Target, aldoketomutase from the Terrabacteria group (possibly a single domain of it): MSFKMIHENYNVSDLDKSIKFYNDALDLHEVRRKTTDDFIIAYLSNDSSDFELELTWLKEHPQAYDLGECEFHLAFKADDYKAAHKKHEEMGCICFENPEMGIYFIEDPDGYWLEILP
Starting antibody Fv, heavy chain then light chain: VH: QVQLQESGPELVKPGASVKISCKASGYFSVNNGISWVKQSNGKSLEWIGIIKLSNGETNYNQKFKGKATLTVDQASSTAYMQLNSLTSEDSAVYYCVRGHVKSSVNIYWGQGTTLTVSS VL: DIVLTQSPSSIYASLGERVTLTCKASQDISNNLNWFQQKPGKSPKTLIYRASILRDGVPSRFSGGGSGQDYSLTISSLEFEDIGIYYCLQLSNMTMTFGGGTRLEIK

Predicted complex (target, then binder):
């Protein structure tokens, strides 16, 4: 018996803004969507993985989310790390760098951290 | 790409008020804010205050409370600074500066707005 | 309430000379320090962030160092275009503070 990691969910305050961010910064695109009167879930992915990032918008929670200590992140491997860093620096989304370990983090519109590795 | 475009130069009379704008383009998160900075005739820079684009939360340098009022229009991603009761001592170049409110990563400067207060 | 103290206030140096500026913080700021340059008549330009990371497009003759409370900016070989004022800066807890600046001139 085995288990496969299939998605991670982030609740977001502005779904279109978040989808645009993940498309621009990480080459993720919407692959499917679930829409009800009370919520929308957009599922993002790319050609590199079957793993999906869920973005959940709740009608009854239009304000920003309190992420607590925010001691979690989702990691992405960049095929061209130097080009990725230049892109993210120009976007202004870098929130932390650890040059000694050779990694940095970007921050999405709601303050979720994404780690970028070579 | 992050860009900050300030409104053009202002020539105003003593006692008047002026409102300077700073239009932000490119990516911004809930943790990004716009600071305002005064520079008089090549003198040291003075921080006036900061406003978060996401919710309008402010923090002011005590020296500028009552002189400056910071606001934001979230729909247009534009920050404003109003300066009241102008005197010749308010003549300066004013910069808007984008930064992360919790750290000093990736600081971006506007082009500056020259304010001249002249009788 | 973090105070940044820059020294020296002015430097006169020859082309090709190695130049070092310092910035001392009133408390440990854990490398949360920027350096920016203001050339005569121009707006400020960020050179270094997180004490030692060059912004893309900044010449490699610039470098940053230090930790804790004590930070430095070095120009390995001074060029004519490097004339201007150099400032250190930190932003935390919704508060921005600057050093007093170091004016760099060619003698």
């Amino acid at each position: 018996m085995s288990f496969k990691m299939i998605h991670e969910n982030y609740n977001v305050s502005d779904l279109d803004k978040s989808i645009k961010f993940y498309n621009d910064a990480l080459d993720l695109h919407e692959v499917r969507r679930k829409t009800t009167d009370d919520f929308i879930i957009a599922y993002l992915s790319n050609d590199s993985s079957d793993f999906e990032l869920e973005l959940t918008w709740l009608k009854e929670h239009p304000q920003a989310y309190d992420l607590g200590e925010c001691e979690f992140h989702l990691a992405f491997k960049a095929d061209d790390y130097k080009a990725a860093h230049k892109k993210h620096e120009e976007m202004g989304c870098i929130c932390f760098e650890n040059p000694e370990m050779g990694i940095y983090f970007i921050e999405d519109p709601d303050g979720y951290w994404l780690e970028i590795l070579p | 790409q992050v860009q900050l475009q300030e409104s053009g130069p202002e020539l105003v009379k003593p006692g008047a008020s002026v409102k300077i704008s700073c239009k932000a383009s490119g990516y911004f998160s809930v943790n990004n804010g716009i600071s305002w900075v005064k520079q008089s005739n090549g003198k040291s820079l003075e921080w006036i205050g900061i406003i978060k684009l996401s919710n309008g939360e402010t923090n002011y340098n005590q020296k500028f409370k009552g002189k400056a009022t910071l606001t934001v229009d979230q729909a247009s991603s534009t920050a404003y600074m109003q300066l009241n009761s102008l005197t010749s001592e308010d003549s300066a170049v004013y910069y808007c500066v984008r930064g992360h409110v919790k750290s000093s990563v990736n600081i971006y400067w506007g082009q500056g707005t020259t304010l001249t207060v002249s009788s | 309430d973090i105070v940044l103290t820059q020294s020296p206030s002015s430097i006169y140096a020859s082309l090709g000379e190695r130049v070092t500026l310092t910035c001392k913080a009133s408390q440990d700021i854990s490398n949360n320090l920027n350096w920016f340059q203001q050339k005569p008549g121009k707006s400020p330009k960020t050179l270094i962030y997180r004490a030692s990371i060059l912004r893309d497009g900044v010449p490699s003759r610039f470098s940053g160092g230090g930790s804790g409370q004590d930070y430095s900016l070095t120009i390995s070989s001074l060029e004519f275009e490097d004339i201007g004022i150099y400032y250190c800066l930190q932003l935390s807890n919704m508060t921005m503070t600057f050093g007093g600046g170091t004016r760099l001139e060619i003698k």

The antibody sits on a strongly acidic patch of the target. E89 and E90 lie on a helix, E97, E107 and D108 on strands, and D110 in a loop. Among them are greasier spots: F21, C93, C95, P99 and P109. In the starting model, heavy CDR-H1 covers E107 to P109, heavy CDR-H3 reaches G92 and C95, and light Y49 with CDR-L2 covers E89 and E97.

Structures and outcomes alike are computed: every effect on binding is presumably a reasonable guess by a structure prediction model, and nothing was measured. Numbering runs sequentially along each chain, so it won't match the usual antibody schemes. Each step tried its edits on the current lead, the best design so far. Try calling each one before you read how it came out.

Step 1: heavy N31→L

Heavy N31 is in CDR-H1. In the starting design its side chain hydrogen-bonded to target E107 and lay against it. The edit put a greasy leucine there, close to N31 in size.

In the heavy N31→L variant, the binder's hold on the target was predicted to be much weaker, so the starting design stayed the current lead. The model gave no trustworthy placement for L31. A likely reason is polarity: leucine can't hydrogen-bond, which would leave the charged E107 without that partner.

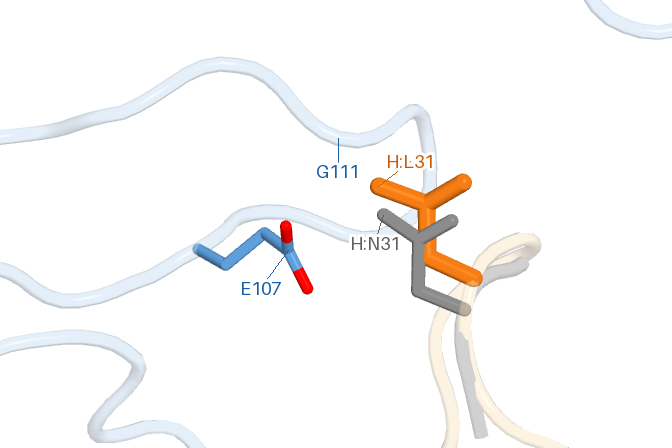
Heavy N31→L beside target E107 and G111, with the old side chain in gray, the new one in orange and the target's residues in blue. These views use one predicted model apiece and draw its polar contacts as dashes; only those that persist from model to model count as bonds in the text.

Step 2: heavy V30→F with light Y49→N

Heavy V30, also in CDR-H1, paired with target P109 backbone to backbone. Light Y49, a framework residue next to CDR-L2, hydrogen-bonded to target E89 and E97 and rested on both. One edit enlarged a side chain to an aromatic ring; the other swapped a ring for a small amide.

Heavy V30→F and light Y49→N, when placed in the current lead, were predicted to shift binding unfavorably, and the lead didn't change. Neither new residue was placed with confidence. Asparagine is polar but much smaller than tyrosine, so it may not have spanned both glutamates. The two edits came together, so the loss can't be assigned to either.

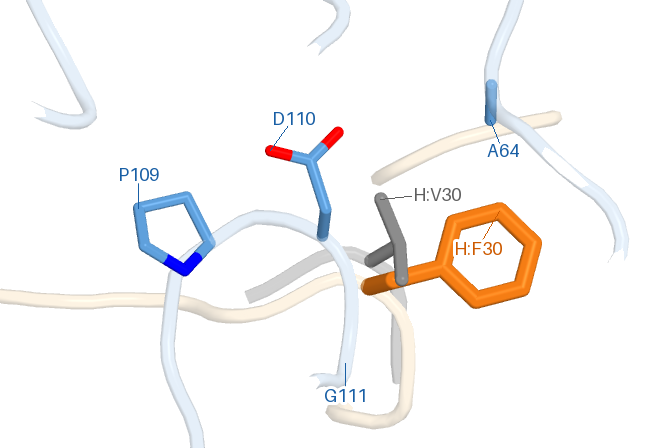
Heavy V30→F near target A64, P109, D110 and G111.

Step 3: heavy F28→Y

Heavy F28 is in CDR-H1, and its only listed contact was a hydrogen bond from its own backbone to target K17. The phenylalanine side chain had no target contact of its own. Tyrosine keeps the ring and adds a hydroxyl.

Consequence of heavy F28→Y: weakened binding, by prediction, and the edit was dropped. The model had no firm position for Y28. The contacts don't explain the loss, since the old ring wasn't touching the target in the first place.

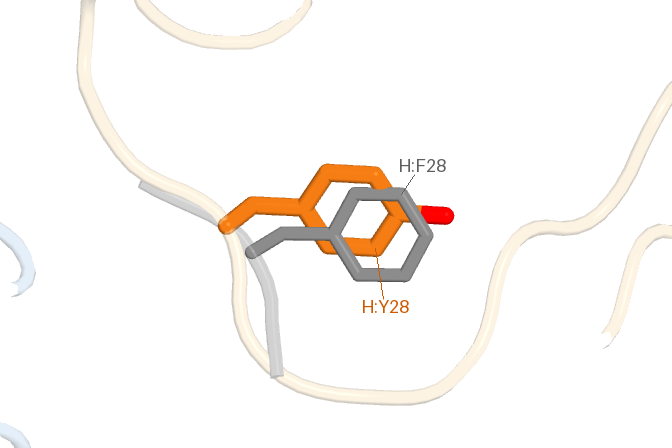
Heavy F28→Y, with no target residue close enough to be drawn.

Step 4: light N31→D with light D56→G

Light N31, in CDR-L1, had no steady contact with the target. Light D56, in CDR-L2, lay against target K86 and made a backbone hydrogen bond to E89, but its negative charge also sat close to E89 and E90. One edit added an acid and the other removed one.

In the light N31→D, D56→G variant, the binder's hold on the target was predicted to be stronger. Both edits were carried forward, making this the current lead. G56 kept the backbone hydrogen bond to E89 and gave up the contact with K86, while D31 still touched nothing steadily. Relief from like-charge repulsion at position 56 is a plausible reason, though the edits weren't tested apart.

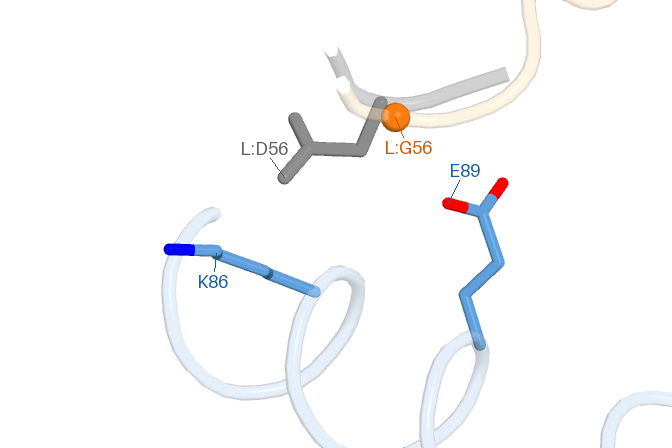
Light D56→G beside target K86 and E89.

Step 5: heavy S29→E with heavy N106→H

In the current lead, heavy S29 (CDR-H1) hydrogen-bonded to target E107 and rested on E107 and P109. Heavy N106 (CDR-H3) used its side chain to hydrogen-bond to the backbone of G92 and I94, and also sat against G92. The edits brought in a longer, acidic side chain and a bulkier ring.

Heavy S29→E and N106→H, when placed in the current lead, were predicted to shift binding unfavorably by a wide margin. The lead from step 4 stood. Neither new side chain got a dependable placement. Charge probably counted against E29, which put an acid where the target already has E107 and D108. How much H106 added can't be told.

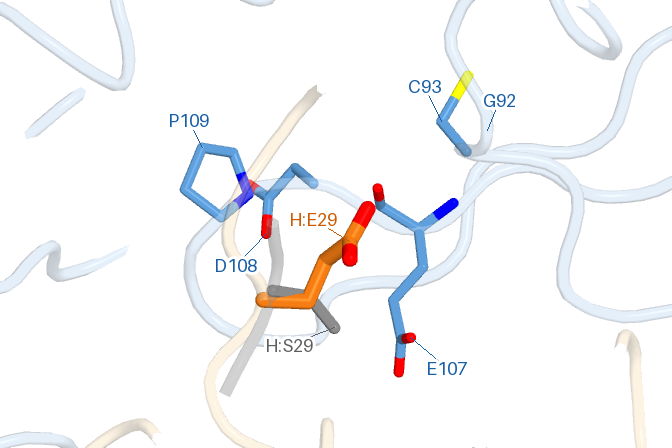
Heavy S29→E near target G92, C93, E107, D108 and P109.

Step 6: heavy R98→G with heavy V105→I

Both residues are in CDR-H3. The side chain of heavy R98 hydrogen-bonded to the backbone of target G92, and heavy V105 nestled against target C95. The first edit removed a whole side chain; the second made a greasy one slightly larger.

Consequence of heavy R98→G and V105→I: much weakened binding, as modelled, so neither was kept. The model was unsure where both new residues went. Glycine has no side chain to replace the arginine's hydrogen bond, which may be part of the loss. The share due to I105 is unknown.

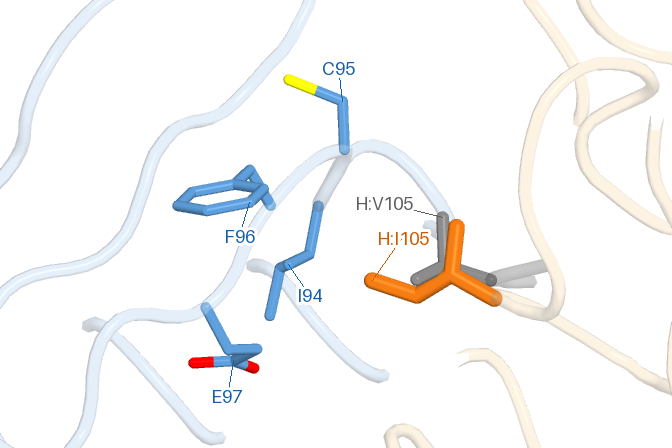
Heavy V105→I near target I94, C95, F96 and E97.

Step 7: heavy S29→M with light R55→W

Heavy S29 still had its hydrogen bond to target E107 and its contacts with E107 and P109. Light R55, in CDR-L2, lay against target E89, a basic residue beside an acidic one. Here both polar side chains gave way to large, mostly greasy ones.

In the heavy S29→M, light R55→W variant, the binder's hold on the target was predicted to be far weaker, and the current lead stayed put. Neither replacement settled into a reliable position. Both edits took polar groups away from glutamates, which probably suits this acidic surface badly, but the pair can't be split.

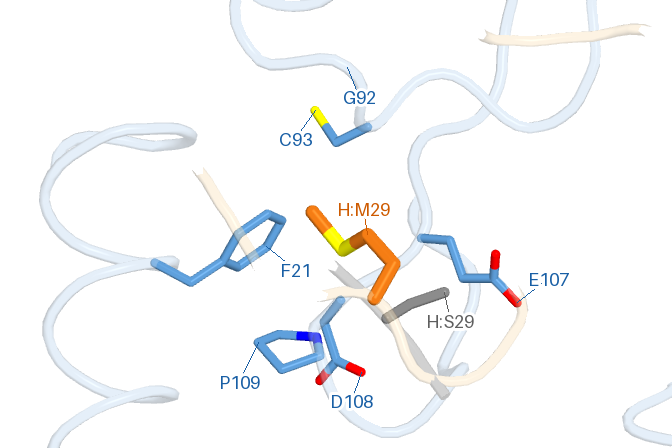
Heavy S29→M near target F21, G92, C93, E107, D108 and P109.

Step 8: heavy Y108→I with light I53→V

Heavy Y108, at the end of CDR-H3, hydrogen-bonded through its side chain to the backbone of target E89. Light I53, in CDR-L2, touched target E97 and P99. The first edit traded a polar aromatic for a greasy aliphatic; the second trimmed a greasy side chain a little.

Heavy Y108→I and light I53→V, when placed in the current lead, were predicted to shift binding favorably. Both were carried forward in the new lead. I108 had no steady target contact, and V53 kept E97 but lost P99. Elsewhere, light R50 now rested on E97, while heavy S29 no longer rested on E107. The listed contacts don't account for the gain, and neither edit can claim it alone.

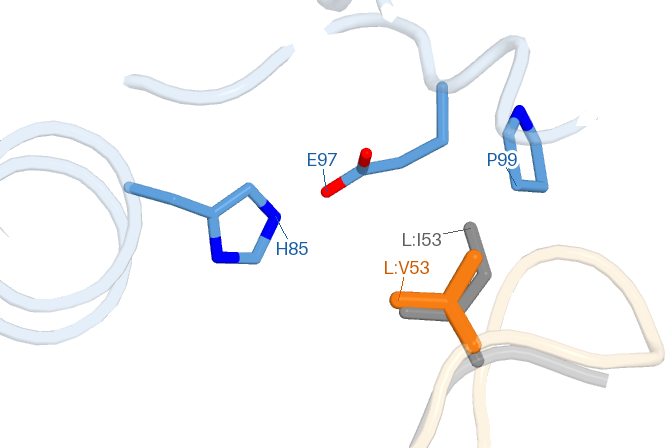
Light I53→V near target H85, E97 and P99.

Step 9: heavy F28→R

This edit returned to the CDR-H1 position from step 3, where the contact was still a backbone hydrogen bond to target K17. Arginine is long and positively charged, and so offers very different chemistry from phenylalanine.

Consequence of heavy F28→R: much weakened binding, in the model's estimate, so F28 stayed. R28 had no trustworthy placement. Like charge is the probable problem, because the edit put a positive side chain near the positive K17.

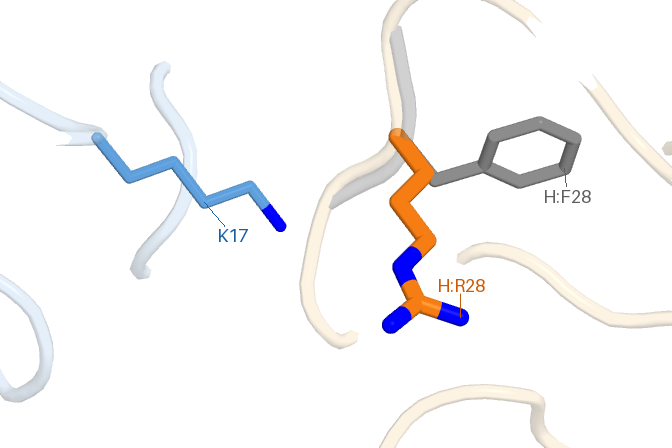
Heavy F28→R beside target K17.

Step 10: heavy I34→M with heavy H100→N

Heavy I34, listed with CDR-H1, had no steady target contact. Heavy H100, in CDR-H3, hydrogen-bonded to target E107. One edit swapped two greasy side chains of similar size; the other swapped a ring for a smaller polar group.

In the heavy I34→M, H100→N variant, the binder's hold on the target was predicted to be weaker, and the lead from step 8 was kept. Yet N100 still hydrogen-bonded to E107, and heavy S103 even gained a hydrogen bond to the backbone of C95. The contacts don't explain this result.

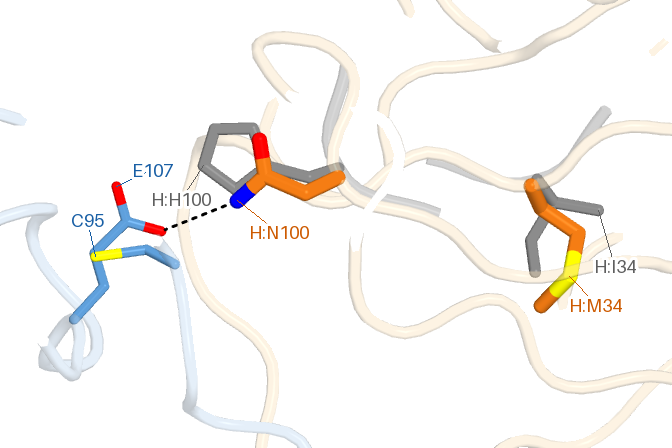
Heavy I34→M and H100→N near target C95 and E107.

Step 11: light Y49→S with light S52→Y

Light Y49 was still hydrogen-bonded to target E89 and E97 and resting on both. Light S52, in CDR-L2, only grazed P99. Together the edits removed a tyrosine at one position and added one three residues along.

Light Y49→S and S52→Y, when placed in the current lead, were predicted to shift binding unfavorably, and both were dropped. Neither S49 nor Y52 held a steady target contact. Light R55 gained a salt bridge with E89, but light R50 lost its packing on E97. Serine is probably too small to replace the tyrosine, and the new ring at 52 didn't take over its contacts.

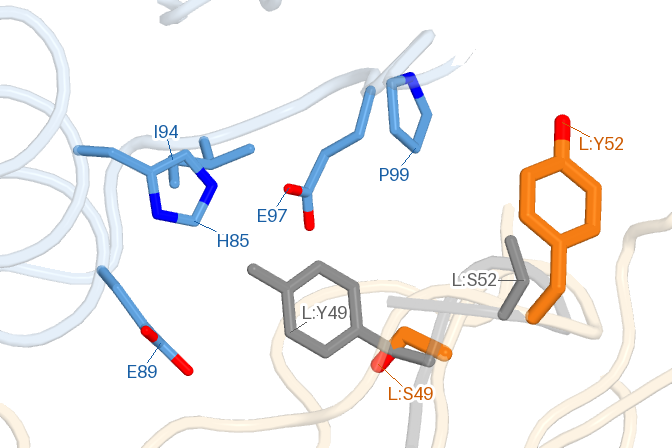
Light Y49→S and S52→Y near target H85, E89, I94, E97 and P99.

Step 12: heavy N31→Y

Heavy N31 was back under test, with its hydrogen bond to target E107 intact. Tyrosine is much larger than asparagine but still carries a polar group.

Consequence of heavy N31→Y: weakened binding, by prediction, and N31 was retained. Y31 rested on E107 and G111, but the hydrogen bond to E107 was gone. The extra surface apparently didn't make up for that lost polar contact.

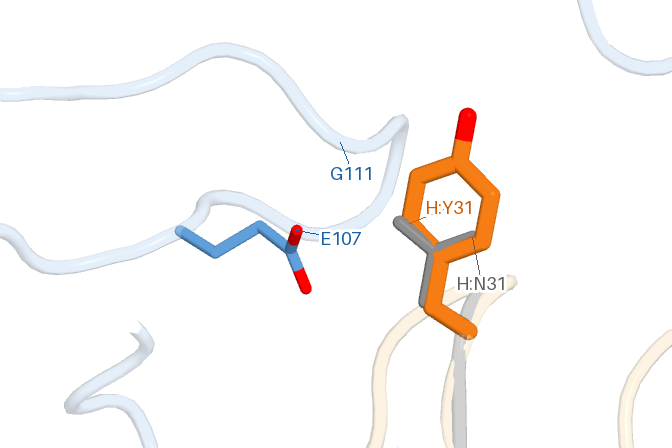
Heavy N31→Y beside target E107 and G111.

Step 13: heavy N31→Q with heavy V105→L

Glutamine keeps the amide of heavy N31, which was bonded to target E107, on a longer side chain. Heavy V105, against target C95, was enlarged to leucine.

In the heavy N31→Q, V105→L variant, the binder's hold on the target was predicted to be far weaker, leaving the lead as it was. The model couldn't place either residue confidently. Since glutamine is polar too, extra length or bulk may be what hurt, at one position or both.

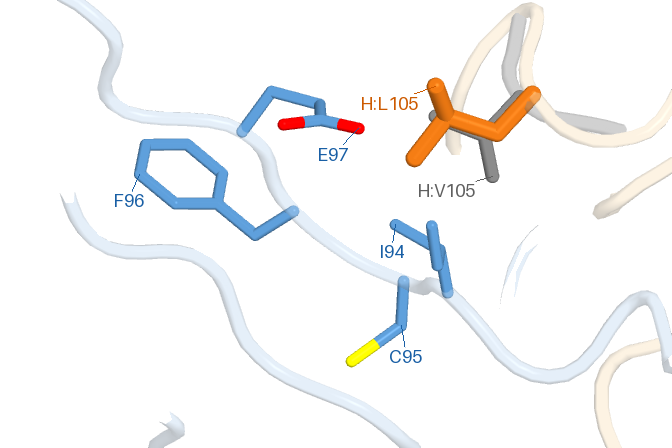
Heavy V105→L near target I94, C95, F96 and E97.

Step 14: heavy N32→S

Heavy N32 is next door in CDR-H1 but had no steady target contact. Serine is smaller and still polar.

Heavy N32→S, when placed in the current lead, was predicted to leave binding about where it was, so the edit wasn't adopted. S32 made no steady contact either, which fits a position that doesn't engage the target directly.

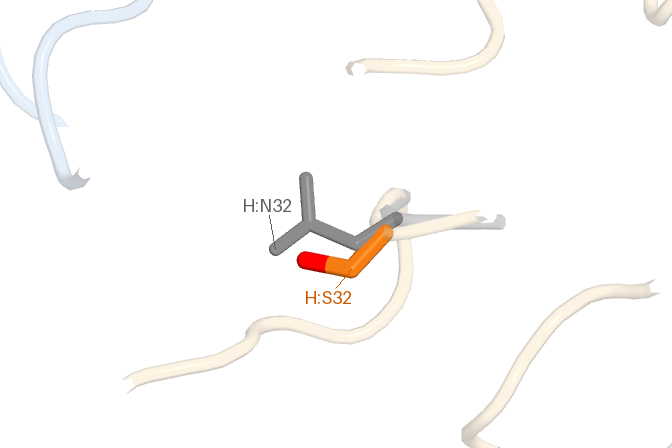
Heavy N32→S, with no target residue close enough to be drawn.

Step 15: light R50→A

Light R50, in CDR-L2, rested on target F96 and E97, and its side chain hydrogen-bonded to the backbone of E97. Alanine removes the charge and nearly all of the length.

Consequence of light R50→A: strengthened binding, as predicted by the model, and the edit was carried forward into a new lead. A50 still rested on E97, but the contact with F96 and the hydrogen bond were gone, and heavy Y27 no longer rested on D108. On contacts alone this looks like a loss, so they don't explain the gain.

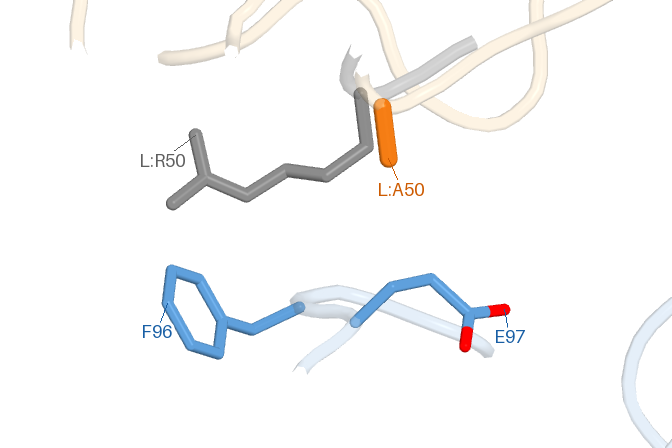
Light R50→A beside target F96 and E97.

Step 16: heavy S29→T with heavy V30→G

Heavy S29 hydrogen-bonded to target E107 and rested on P109. Heavy V30 kept its backbone pairing with P109 and also lay against D110. Threonine adds a methyl group to serine; glycine strips valine of its side chain.

In the heavy S29→T, V30→G variant, the binder's hold on the target was predicted to be far weaker, and the current lead was unchanged. T29 kept both of the serine's contacts, whereas G30 was left with only a marginal touch on P109. The lost valine side chain is the likelier cause, though the edits weren't separated.

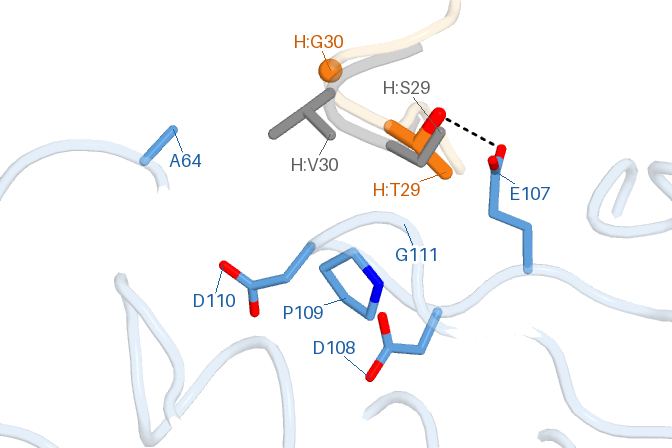
Heavy S29→T and V30→G near target A64, E107, D108, P109, D110 and G111.

Step 17: heavy S54→A with light T95→R

Heavy S54 (CDR-H2) and light T95 (CDR-L3) both lacked a steady target contact. One edit removed a hydroxyl; the other added a long, positive side chain.

Heavy S54→A and light T95→R, when placed in the current lead, were predicted to leave binding about level, and neither was adopted. A54 and R95 made no steady contacts. Even on an acidic target, a positive charge probably does little if it doesn't reach the surface.

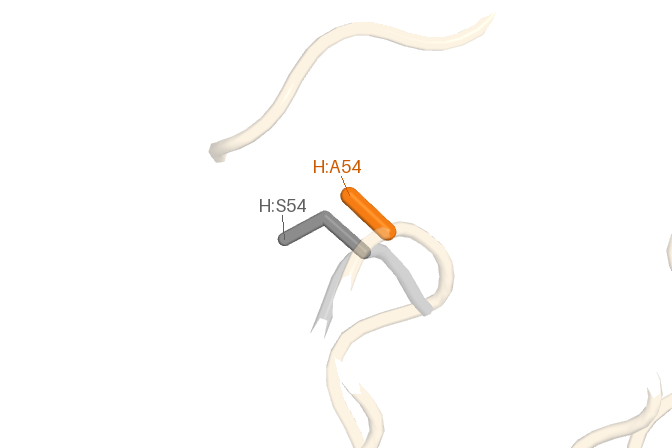
Heavy S54→A, with no target residue close enough to be drawn.

The best design overall was therefore the lead from step 15. It carries heavy Y108→I and light N31→D, R50→A, I53→V and D56→G, and it was predicted to bind far better than the start, with moderate confidence in the modelled interface.

Final design, heavy chain then light chain: VH: QVQLQESGPELVKPGASVKISCKASGYFSVNNGISWVKQSNGKSLEWIGIIKLSNGETNYNQKFKGKATLTVDQASSTAYMQLNSLTSEDSAVYYCVRGHVKSSVNIIWGQGTTLTVSS VL: DIVLTQSPSSIYASLGERVTLTCKASQDISDNLNWFQQKPGKSPKTLIYAASVLRGGVPSRFSGGGSGQDYSLTISSLEFEDIGIYYCLQLSNMTMTFGGGTRLEIK

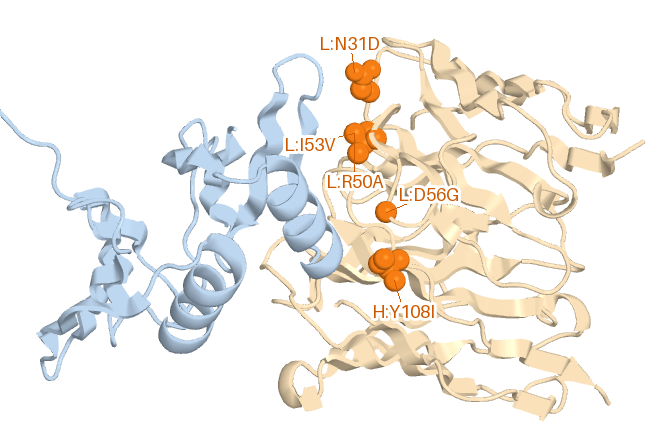
The whole final complex, with the target in pale blue, the binder in pale orange and the side chains that differ from the start as orange spheres.

What this target wants from a binder

The predictions favor a heavy chain that meets E107 with small or medium polar side chains. N31 is the clearest case: leucine and tyrosine each scored worse alone, and glutamine did no better alongside V105→L. S29 and H100 also bond to E107. Every edit tried at S29 came out far worse, but always with a partner, so keeping serine is the cautious choice. At 30, valine beat both phenylalanine and glycine, again in paired edits. F28 is best left alone, above all not made positive near K17.

In CDR-H3, the predictions favor keeping R98 and N106 for the backbone around G92, and V105 against C95, though none of these was tested alone. On the light chain, Y49 seems to need its large, polar ring to serve E89 and E97, since asparagine and serine both fell short in pairs. Around it, small residues did well: A50 on its own, V53 and G56 in company. What to avoid is acid beside the target's glutamates, greasy side chains in place of those that bond to them, and effort spent on positions that never reach the surface.